User: The target is the MJ1316 RNA cyclic group end recognition domain-containing protein from Pyrodictiaceae.

Target sequence: MPGRRGEIHEAVARFFHTSSTGYIVIAERGTATGVKRIPRERIARVTRSHLVLEDGTVIPLHRVIAIEDGEGGTIWQRYKSSKDGEREA

Starting antibody Fv, numbered sequentially along each chain: VH: QVQLVQSGAEVKKPGSSVKVSCRASGGSSRDPRMSWVRQAPGQGLEWMGGIILIYGTAHYAQKFQGRVTITADASTSTAYMELSSLRSEDTAVYYCARLVLVYDEETGDYFYIMAYWGQGTLVTVSS VL: AIRMTQSPSSVSASVGDRVTITCRASQSIDSAVAWYQQKPGKAPKLLIYSASTLQSGVPSRFSGSGSGTDFTLTISSLQPEDFATYYCQQTFNGPYTFGPGTKVDIK

Computed backbone of the complex, before any changes:
């Protein structure tokens, strides 16, 4: 079973190189929602451990909780509903 | 495999504006990013700004903020750079460059490189 | 913005010489450096990206190394066609600043 960092990296990397729109959603204390949505276009680089934004901000990948497309759909999320997984299993 | 063709040379008077075009052909990209880089005679390369063609979202170096406007027409794969309030020190060759997203197998990183460059457009500002 | 410096500003060397050009970033940028060759009247040509990865079609006499703040471009055996100006560029985040350039003259 791949590690959590490997799963997150794969999802973020796939989003980064296949999508021109959408958002990376991270956990962020101090916001009203507890999250921050980072537009795809603000991302300059994806490494195995972090994102680098165009303004130089470095965000560890373990802070990523979801990935959204440009149409409001969820591409990936850290915790999927077990109902969906049980249905396919 | 991407080819960038820029508009022709221009001679401008101080205080005027210039708009340089850069049309891309060939290749495909989900994230068609372009940068503008200038080079004054005998000087080095200076990054001015960039744009993501399908969004028209532009970013500028601080030095050019307020004088440069970078726009795009995604339907024609063309980026534009307009520099206003021209001065003699704006005399330069203006290049466009297309960014390509690459994967480095050793580091596992994805990032952009300026792999394709236009032929350059000489803008001369003289009274 | 991240500042880039280069050394030397120019060098004269003979065919067959080993030429080394260095580049320093004002902050750590991991391996996010590209190197370009520019000949008079031509657009820059990408040689190396990610500090050490050769772009397709670039001769193997070109190599790059470094990480953090200090980076090096090496030409192992200088050829007549290598007469040019060489630029480093940080590719970490915008603005994507260039070094001031190193002119290589062949004697």
């Amino acid at each position: 079973m791949p590690g959590r960092r490997g799963e997150i990296h794969e999802a973020v990397a796939r989003f980064f190189h296949t999508s021109s729109t959408g958002y990376i959603v991270i956990a962020e204390r101090g916001t009203a929602t507890g999250v921050k949505r980072i537009p795809r276009e603000r991302i300059a680089r994806v490494t195995r451990s972090h994102l680098v934004l165009e303004d130089g901000t470095v965000i560890p990948l373990h802070r990523v909780i979801a990935i959204e497309d440009g149409e409001g759909g969820t591409i990936w999320q850290r915790y999927k509903s077990s109902k969906d997984g049980e249905r396919e299993a | 495999q991407v080819q960038l063709v820029q508009s022709g040379a221009e001679v401008k008077k101080p205080g005027s504006s210039v708009k340089v075009s850069c049309r891309a052909s060939g290749g495909s990209s989900r994230d068609p990013r372009m940068s503008w880089v200038r080079q004054a005679p005998g000087q080095g390369l200076e990054w001015m700004g960039g744009i993501i063609l399908i969004y028209g979202t532009a970013h500028y170096a601080q030095k050019f903020q307020g004088r440069v406007t970078i726009t795009a027409d995604a339907s024609t794969s063309t980026a534009y750079m307009e520099l206003s309030s021209l001065r003699s020190e704006d005399t330069a060759v203006y290049y466009c460059a297309r960014l390509v997203l690459v994967y480095d197998e050793e580091t596992g990183d994805y990032f952009y490189i300026m792999a394709y460059w236009g032929q350059g457009t000489l803008v001369t500002v003289s009274s | 913005a991240i500042r880039m410096t280069q050394s030397p500003s120019s060098v004269s060397a003979s065919v067959g010489d080993r030429v080394t050009i260095t580049c320093r970033a004002s902050q750590s940028i991991d391996s996010a450096v590209a190197w370009y060759q520019q000949k008079p009247g031509k657009a820059p040509k990408l040689l190396i990206y990610s500090a050490s990865t050769l772009q397709s079609g670039v001769p193997s006499r070109f190599s790059g190394s470094g990480s953090g703040t200090d980076f090096t471009l090496t030409i192992s055996s200088l050829q007549p066609e290598d007469f040019a100006t060489y630029y480093c560029q940080q590719t970490f985040n915008g603005p994507y600043t260039f070094g001031p350039g190193t002119k290589v003259d062949i004697k």

Expert: All structures and binding outcomes here are computed predictions, not assay measurements.

User: What does heavy R33Q do in CDR-H1?

Expert: Predicted affinity decreases sharply. Heavy Arg33 forms a salt bridge with target Glu54 and hydrogen-bonds to the backbone of target Glu41, despite the like charge of target Arg40 nearby. The candidate has no reliable binding pose, perhaps because glutamine lacks the reach and charge for those bonds.

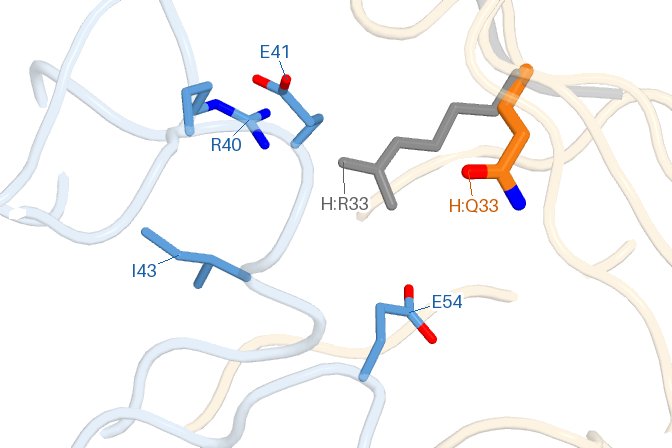
Heavy R33Q overlaid on the reference pose near target Arg40, Glu41 and Glu54, with the old side chain gray, the new one orange and target residues blue. The close-ups each come from a single predicted structure, whose polar contacts are dashed; the description keeps to bonds found in a majority of the models.

User: And heavy D109V, in CDR-H3?

Expert: It is predicted to impair binding. Valine keeps the aspartate's contact with target Thr47 but cannot form its salt bridge with target Arg45. Light Thr91 also loses a hydrogen bond to that arginine, suggesting that the aspartate helps position it.

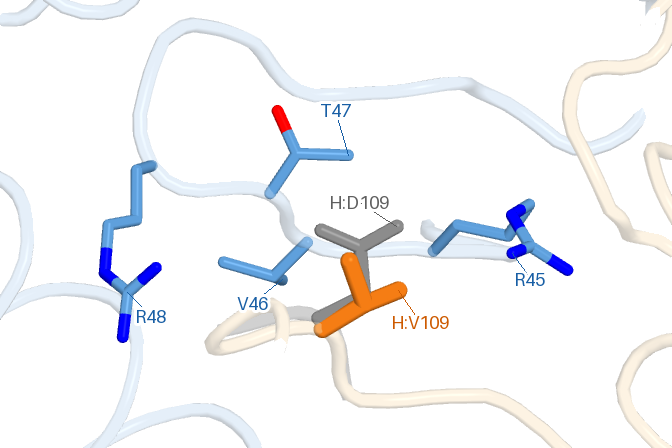
Heavy D109V beside target Arg45 and Thr47.

User: What about heavy Y103L/F111L with light A32W/Y96G?

Expert: The combination is strongly disfavored by the calculation. In the reference, heavy Phe111 lies against target Arg45, light Ala32 grazes it, and light Tyr96 hydrogen-bonds to target Glu54; heavy Tyr103 has no steady contact. Lost aromatic surface or crowding by tryptophan could matter, but no dependable pose emerges to separate them.

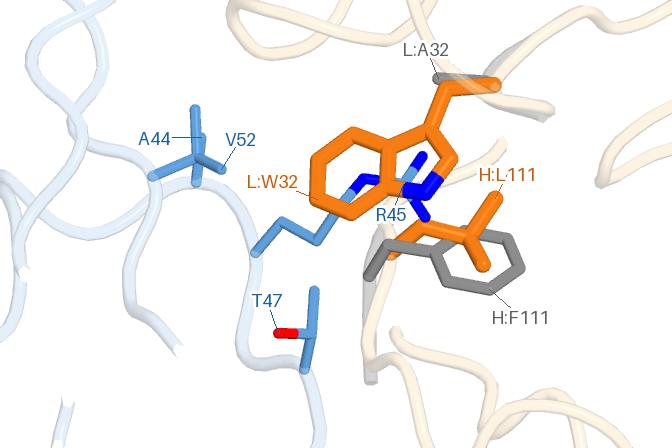
Heavy F111L and light A32W overlaid on the reference pose near target Arg45.

User: How does heavy G108P/Y110F/Y112F with light G94E fare?

Expert: The predicted effect is strongly negative, and the pose becomes uncertain. In the reference, heavy Tyr110 and Tyr112 both rest on target Phe16, and Tyr112 hydrogen-bonds to target Arg40. Heavy Gly108 and light Gly94 bond through their backbones to target His9 and Glu54, respectively. Removing hydroxyls, stiffening the loop or placing an acid beside Glu54 could each contribute.

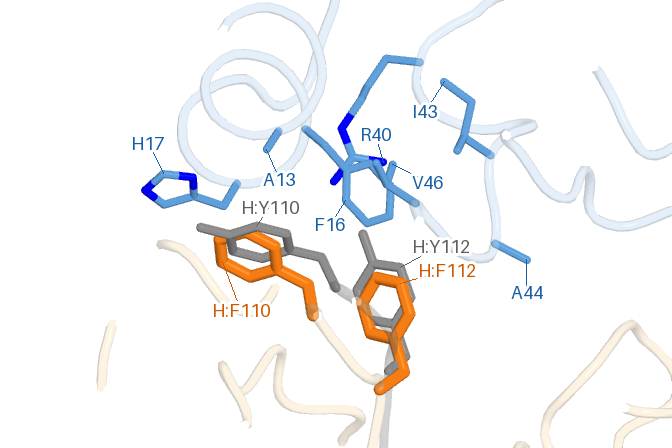
Heavy Y110F/Y112F overlaid on the reference pose near target Phe16, His17 and Arg40.

User: What happens with light N93H, in CDR-L3?

Expert: Predicted affinity increases. Histidine gives up the asparagine's hydrogen bond to the backbone of target Glu54, but still touches Glu54 and Gly56 and adds target Val52. Its ring may cover this surface better. This candidate becomes the reference.

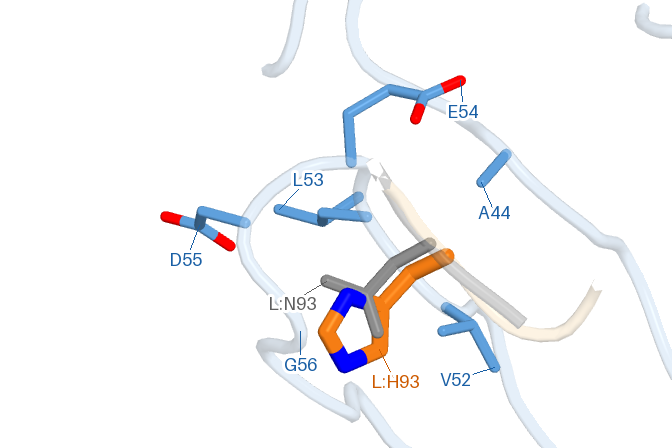
Light N93H beside target Val52, Glu54 and Gly56.

User: Next, heavy R33D/T107Q/Y110L/Y112E?

Expert: This is predicted to be very damaging, leaving no trustworthy pose. It puts an acid where heavy Arg33 pairs with target Glu54, removes both tyrosine rings from target Phe16, and replaces heavy Thr107, whose backbone bonds to target Arg48. Repulsion and lost packing are plausible causes, though neither is isolated.

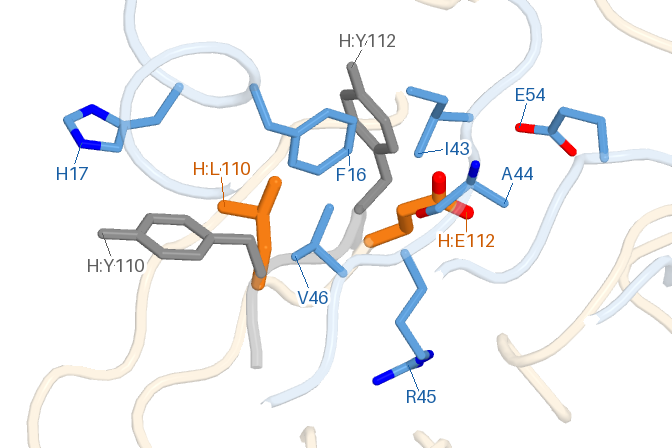
Heavy Y110L/Y112E overlaid on the reference pose near target Phe16 and His17.

User: What about heavy D109Y?

Expert: Predicted affinity falls steeply, and the candidate cannot be placed with confidence. Like valine, tyrosine removes the charge that pairs with target Arg45, and its bulk may also fit poorly beside target Thr47.

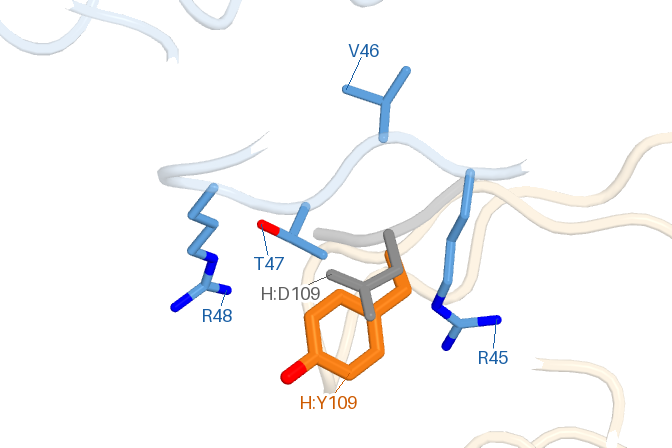
Heavy D109Y near target Arg45 and Thr47.

User: And light T91Y?

Expert: The calculation strongly disfavors it. Light Thr91 hydrogen-bonds to target Arg45 through backbone and side chain, whereas tyrosine only brushes it. Neighboring light Phe92 loses target Val52, and light His93 and Gly94 lose contacts with target Glu54, suggesting that the ring displaces the loop.

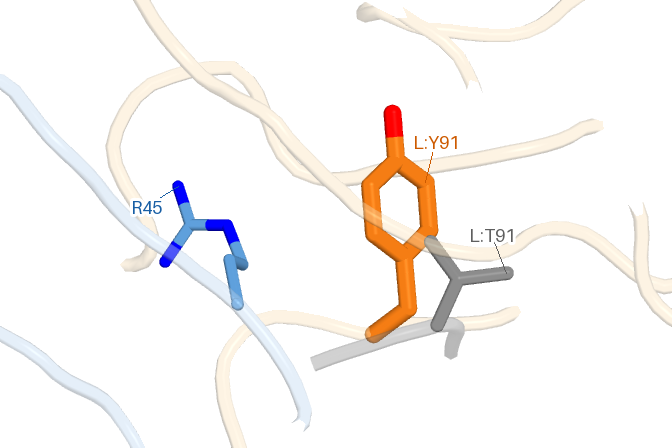
Light T91Y beside target Arg45.

User: What does light P95L do?

Expert: It is predicted to be advantageous. Proline has no steady target contact, while leucine makes a backbone-to-backbone hydrogen bond with target Glu54 and touches target Asp55. Freeing the backbone NH that proline lacks may explain this.

Heavy His59 gains a bond to Glu54, heavy Tyr112 reaches target Ala44, and light Phe92 reaches target Val58. In exchange, light His93 and Gly94 each give up a contact with Glu54, and heavy Leu101 leaves target His17. The reference now carries light N93H/P95L.

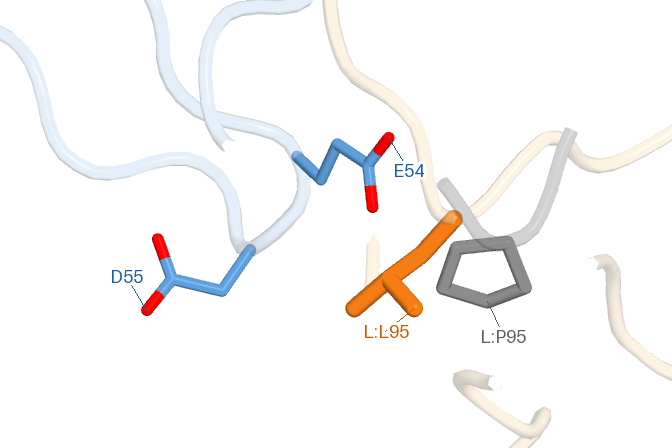
Light P95L beside target Glu54 and Asp55.

User: How about heavy T107A?

Expert: The predicted effect is negative. Threonine only skims target Arg48 in this reference, and alanine gains a backbone hydrogen bond to it. Light Asp30 also gains a salt bridge with target Arg45. However, heavy Arg33 and His59 lose their bonds to target Glu54, and light Thr91 loses its backbone bond to Arg45. Those losses may outweigh the gains.

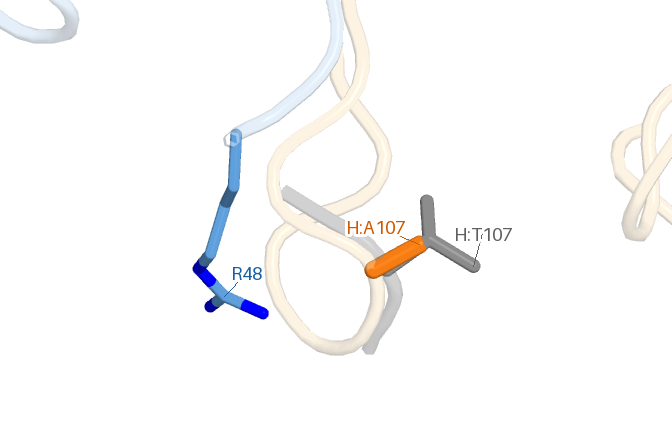
Heavy T107A beside target Arg48.

User: And heavy M34I, in CDR-H1?

Expert: It is predicted to be tolerated, with essentially no difference. Neither side chain steadily touches the target. Light His93 gains contact with target Asp55, while heavy Tyr55 loses its contacts with target Ser20 and Glu41. The change is not kept.

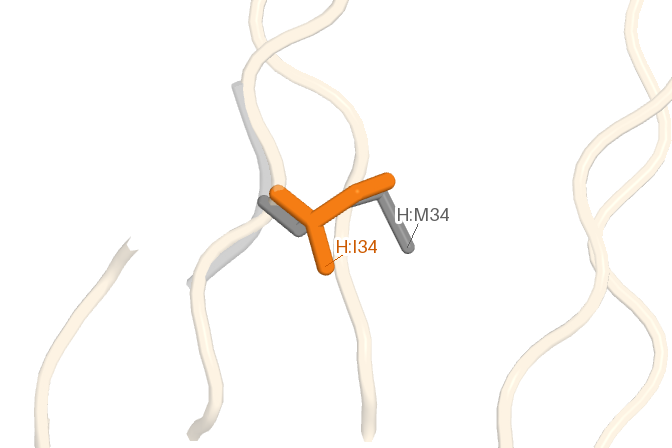
Heavy M34I, with no target residue close enough to draw.

User: What comes of heavy I52N/D109S/F111Y with light H93I?

Expert: Predicted affinity decreases. Heavy Asn52 retains little of the isoleucine's contact with target Glu41. Heavy Ser109 offers target Arg45 a hydrogen bond in place of a salt bridge, while heavy Tyr111 still lies against it. Light Ile93 adds target Val52, but light Phe92 loses it, and hydrogen bonds from heavy Tyr112 to target Arg40 and light Thr91 to Arg45 disappear. Losing Asp109 fits the earlier results, but cannot be singled out.

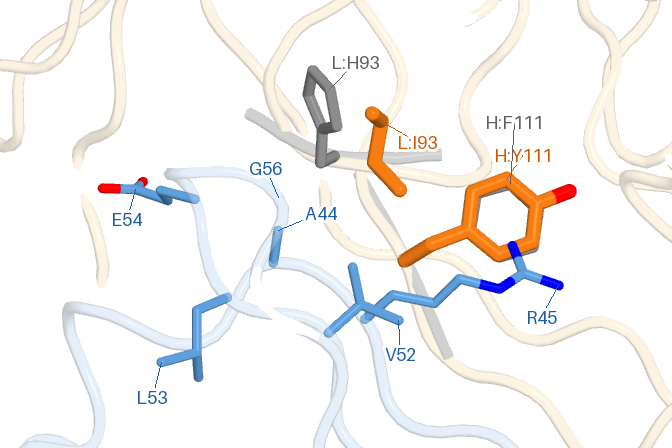
Light H93I and heavy F111Y near target Arg45, Val52 and Gly56.

User: What about heavy G108K/D109E/Y110D with light G94L?

Expert: The set is predicted to impair binding severely, with no credible pose. Replacing heavy Tyr110 with aspartate removes the ring covering target Ala13, Phe16 and His17. The other changes alter residues bonded to target His9, Arg45 and Glu54, so the cause remains open.

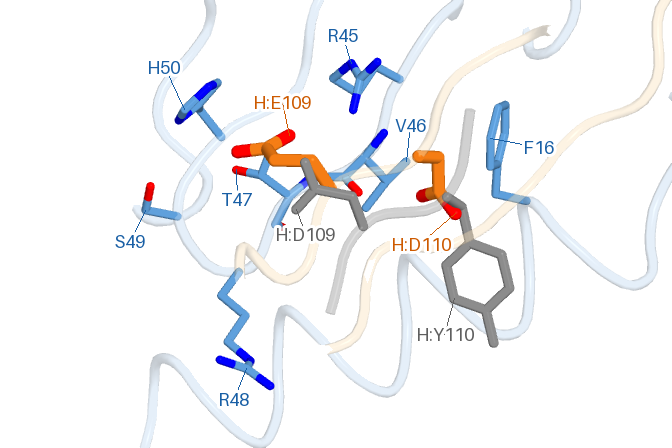
Heavy D109E/Y110D overlaid on the reference pose near target Phe16, Arg45 and Thr47.

User: And heavy G108L alone?

Expert: Predicted affinity is about unchanged. Leucine trades the glycine's backbone bond to target His9 for contact with target Arg48, while heavy Arg33 and His59 lose their bonds to target Glu54. Glycine appears dispensable here, but stays in the reference.

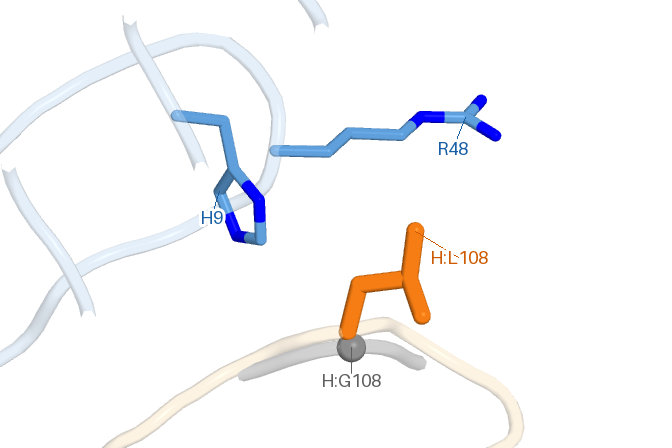
Heavy G108L near target His9 and Arg48.

User: What does heavy A58S do in CDR-H2?

Expert: Its predicted effect is neutral. Neither residue makes steady contact with the target, so the added hydroxyl has no evident partner there. The reference stands.

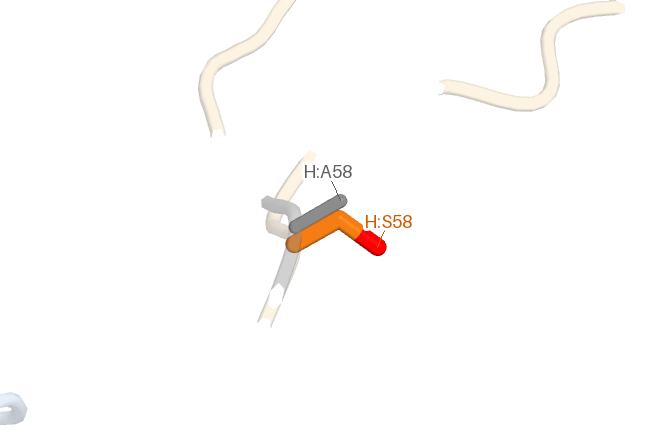
Heavy A58S, with no target residue within drawing range.

User: How does heavy Y55H/L101I/E105P/M114F fare?

Expert: It is predicted to improve binding. Heavy His55 keeps the tyrosine's bond to the backbone of target Ser20 and its contact with Glu41, but leaves Thr21. Heavy Ile101 covers target His17 as well as Phe16. Heavy Pro105, like the glutamate, only grazes target Arg48, and position 114 stays out of contact. Heavy Arg33 loses its salt bridge with target Glu54. Better packing or a firmer CDR-H3 might compensate, but no single change can be credited. All four are carried forward.

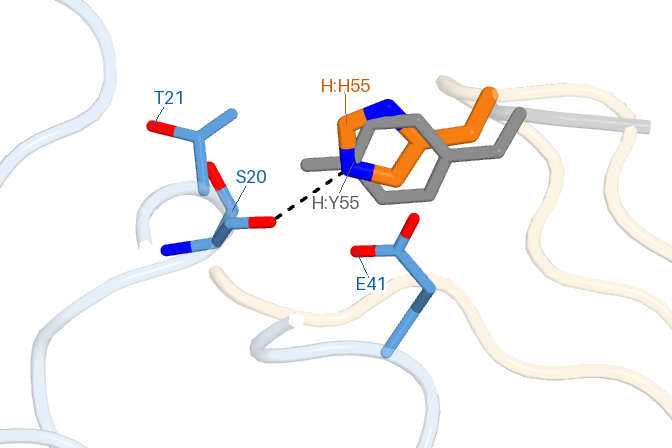
Heavy Y55H near target Ser20, Thr21 and Glu41.

User: Which design is best overall?

Expert: The one carrying heavy Y55H/L101I/E105P/M114F and light N93H/P95L. Its predicted binding is far better than the starting design's, and its interface is modelled with confidence.

Final sequence: VH: QVQLVQSGAEVKKPGSSVKVSCRASGGSSRDPRMSWVRQAPGQGLEWMGGIILIHGTAHYAQKFQGRVTITADASTSTAYMELSSLRSEDTAVYYCARLVIVYDPETGDYFYIFAYWGQGTLVTVSS VL: AIRMTQSPSSVSASVGDRVTITCRASQSIDSAVAWYQQKPGKAPKLLIYSASTLQSGVPSRFSGSGSGTDFTLTISSLQPEDFATYYCQQTFHGLYTFGPGTKVDIK

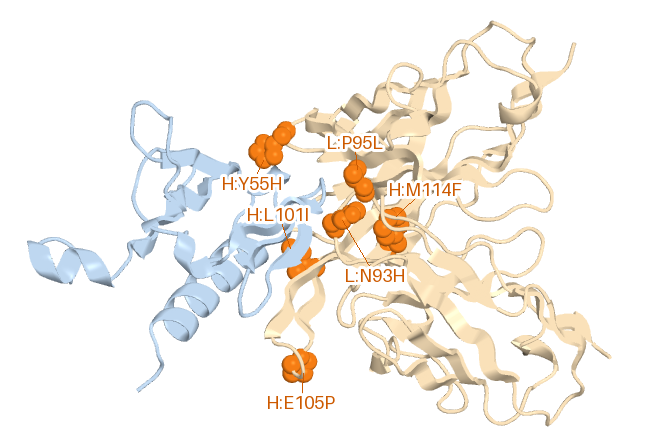
The final complex, with the target pale blue, the binder pale orange and side chains that differ from the start as orange spheres.

User: What does this target want from a binder?

Expert: The predictions favor surrounding target Arg45 with an aspartate at heavy 109, a small polar threonine at light 91 and an aromatic ring at heavy 111. On the target helix, they favor nonpolar cover for Phe16 and His17, supplied by heavy Ile101, Tyr110 and Tyr112, although these positions are only changed in combinations.

Along target Val52 to Val58, they favor light Phe92 and His93 for packing, with Gly94 and Leu95 offering backbone bonds to Glu54. Heavy Arg33 is preferred to glutamine, and keeps its bond to the backbone of target Glu41 even without the salt bridge. Heavy Asp31 pairs with target Arg40.

The changes to avoid are uncharged replacements for heavy Asp109, a bulky ring at light 91, alanine at heavy 107, and combinations that replace heavy Tyr110 and its neighbors.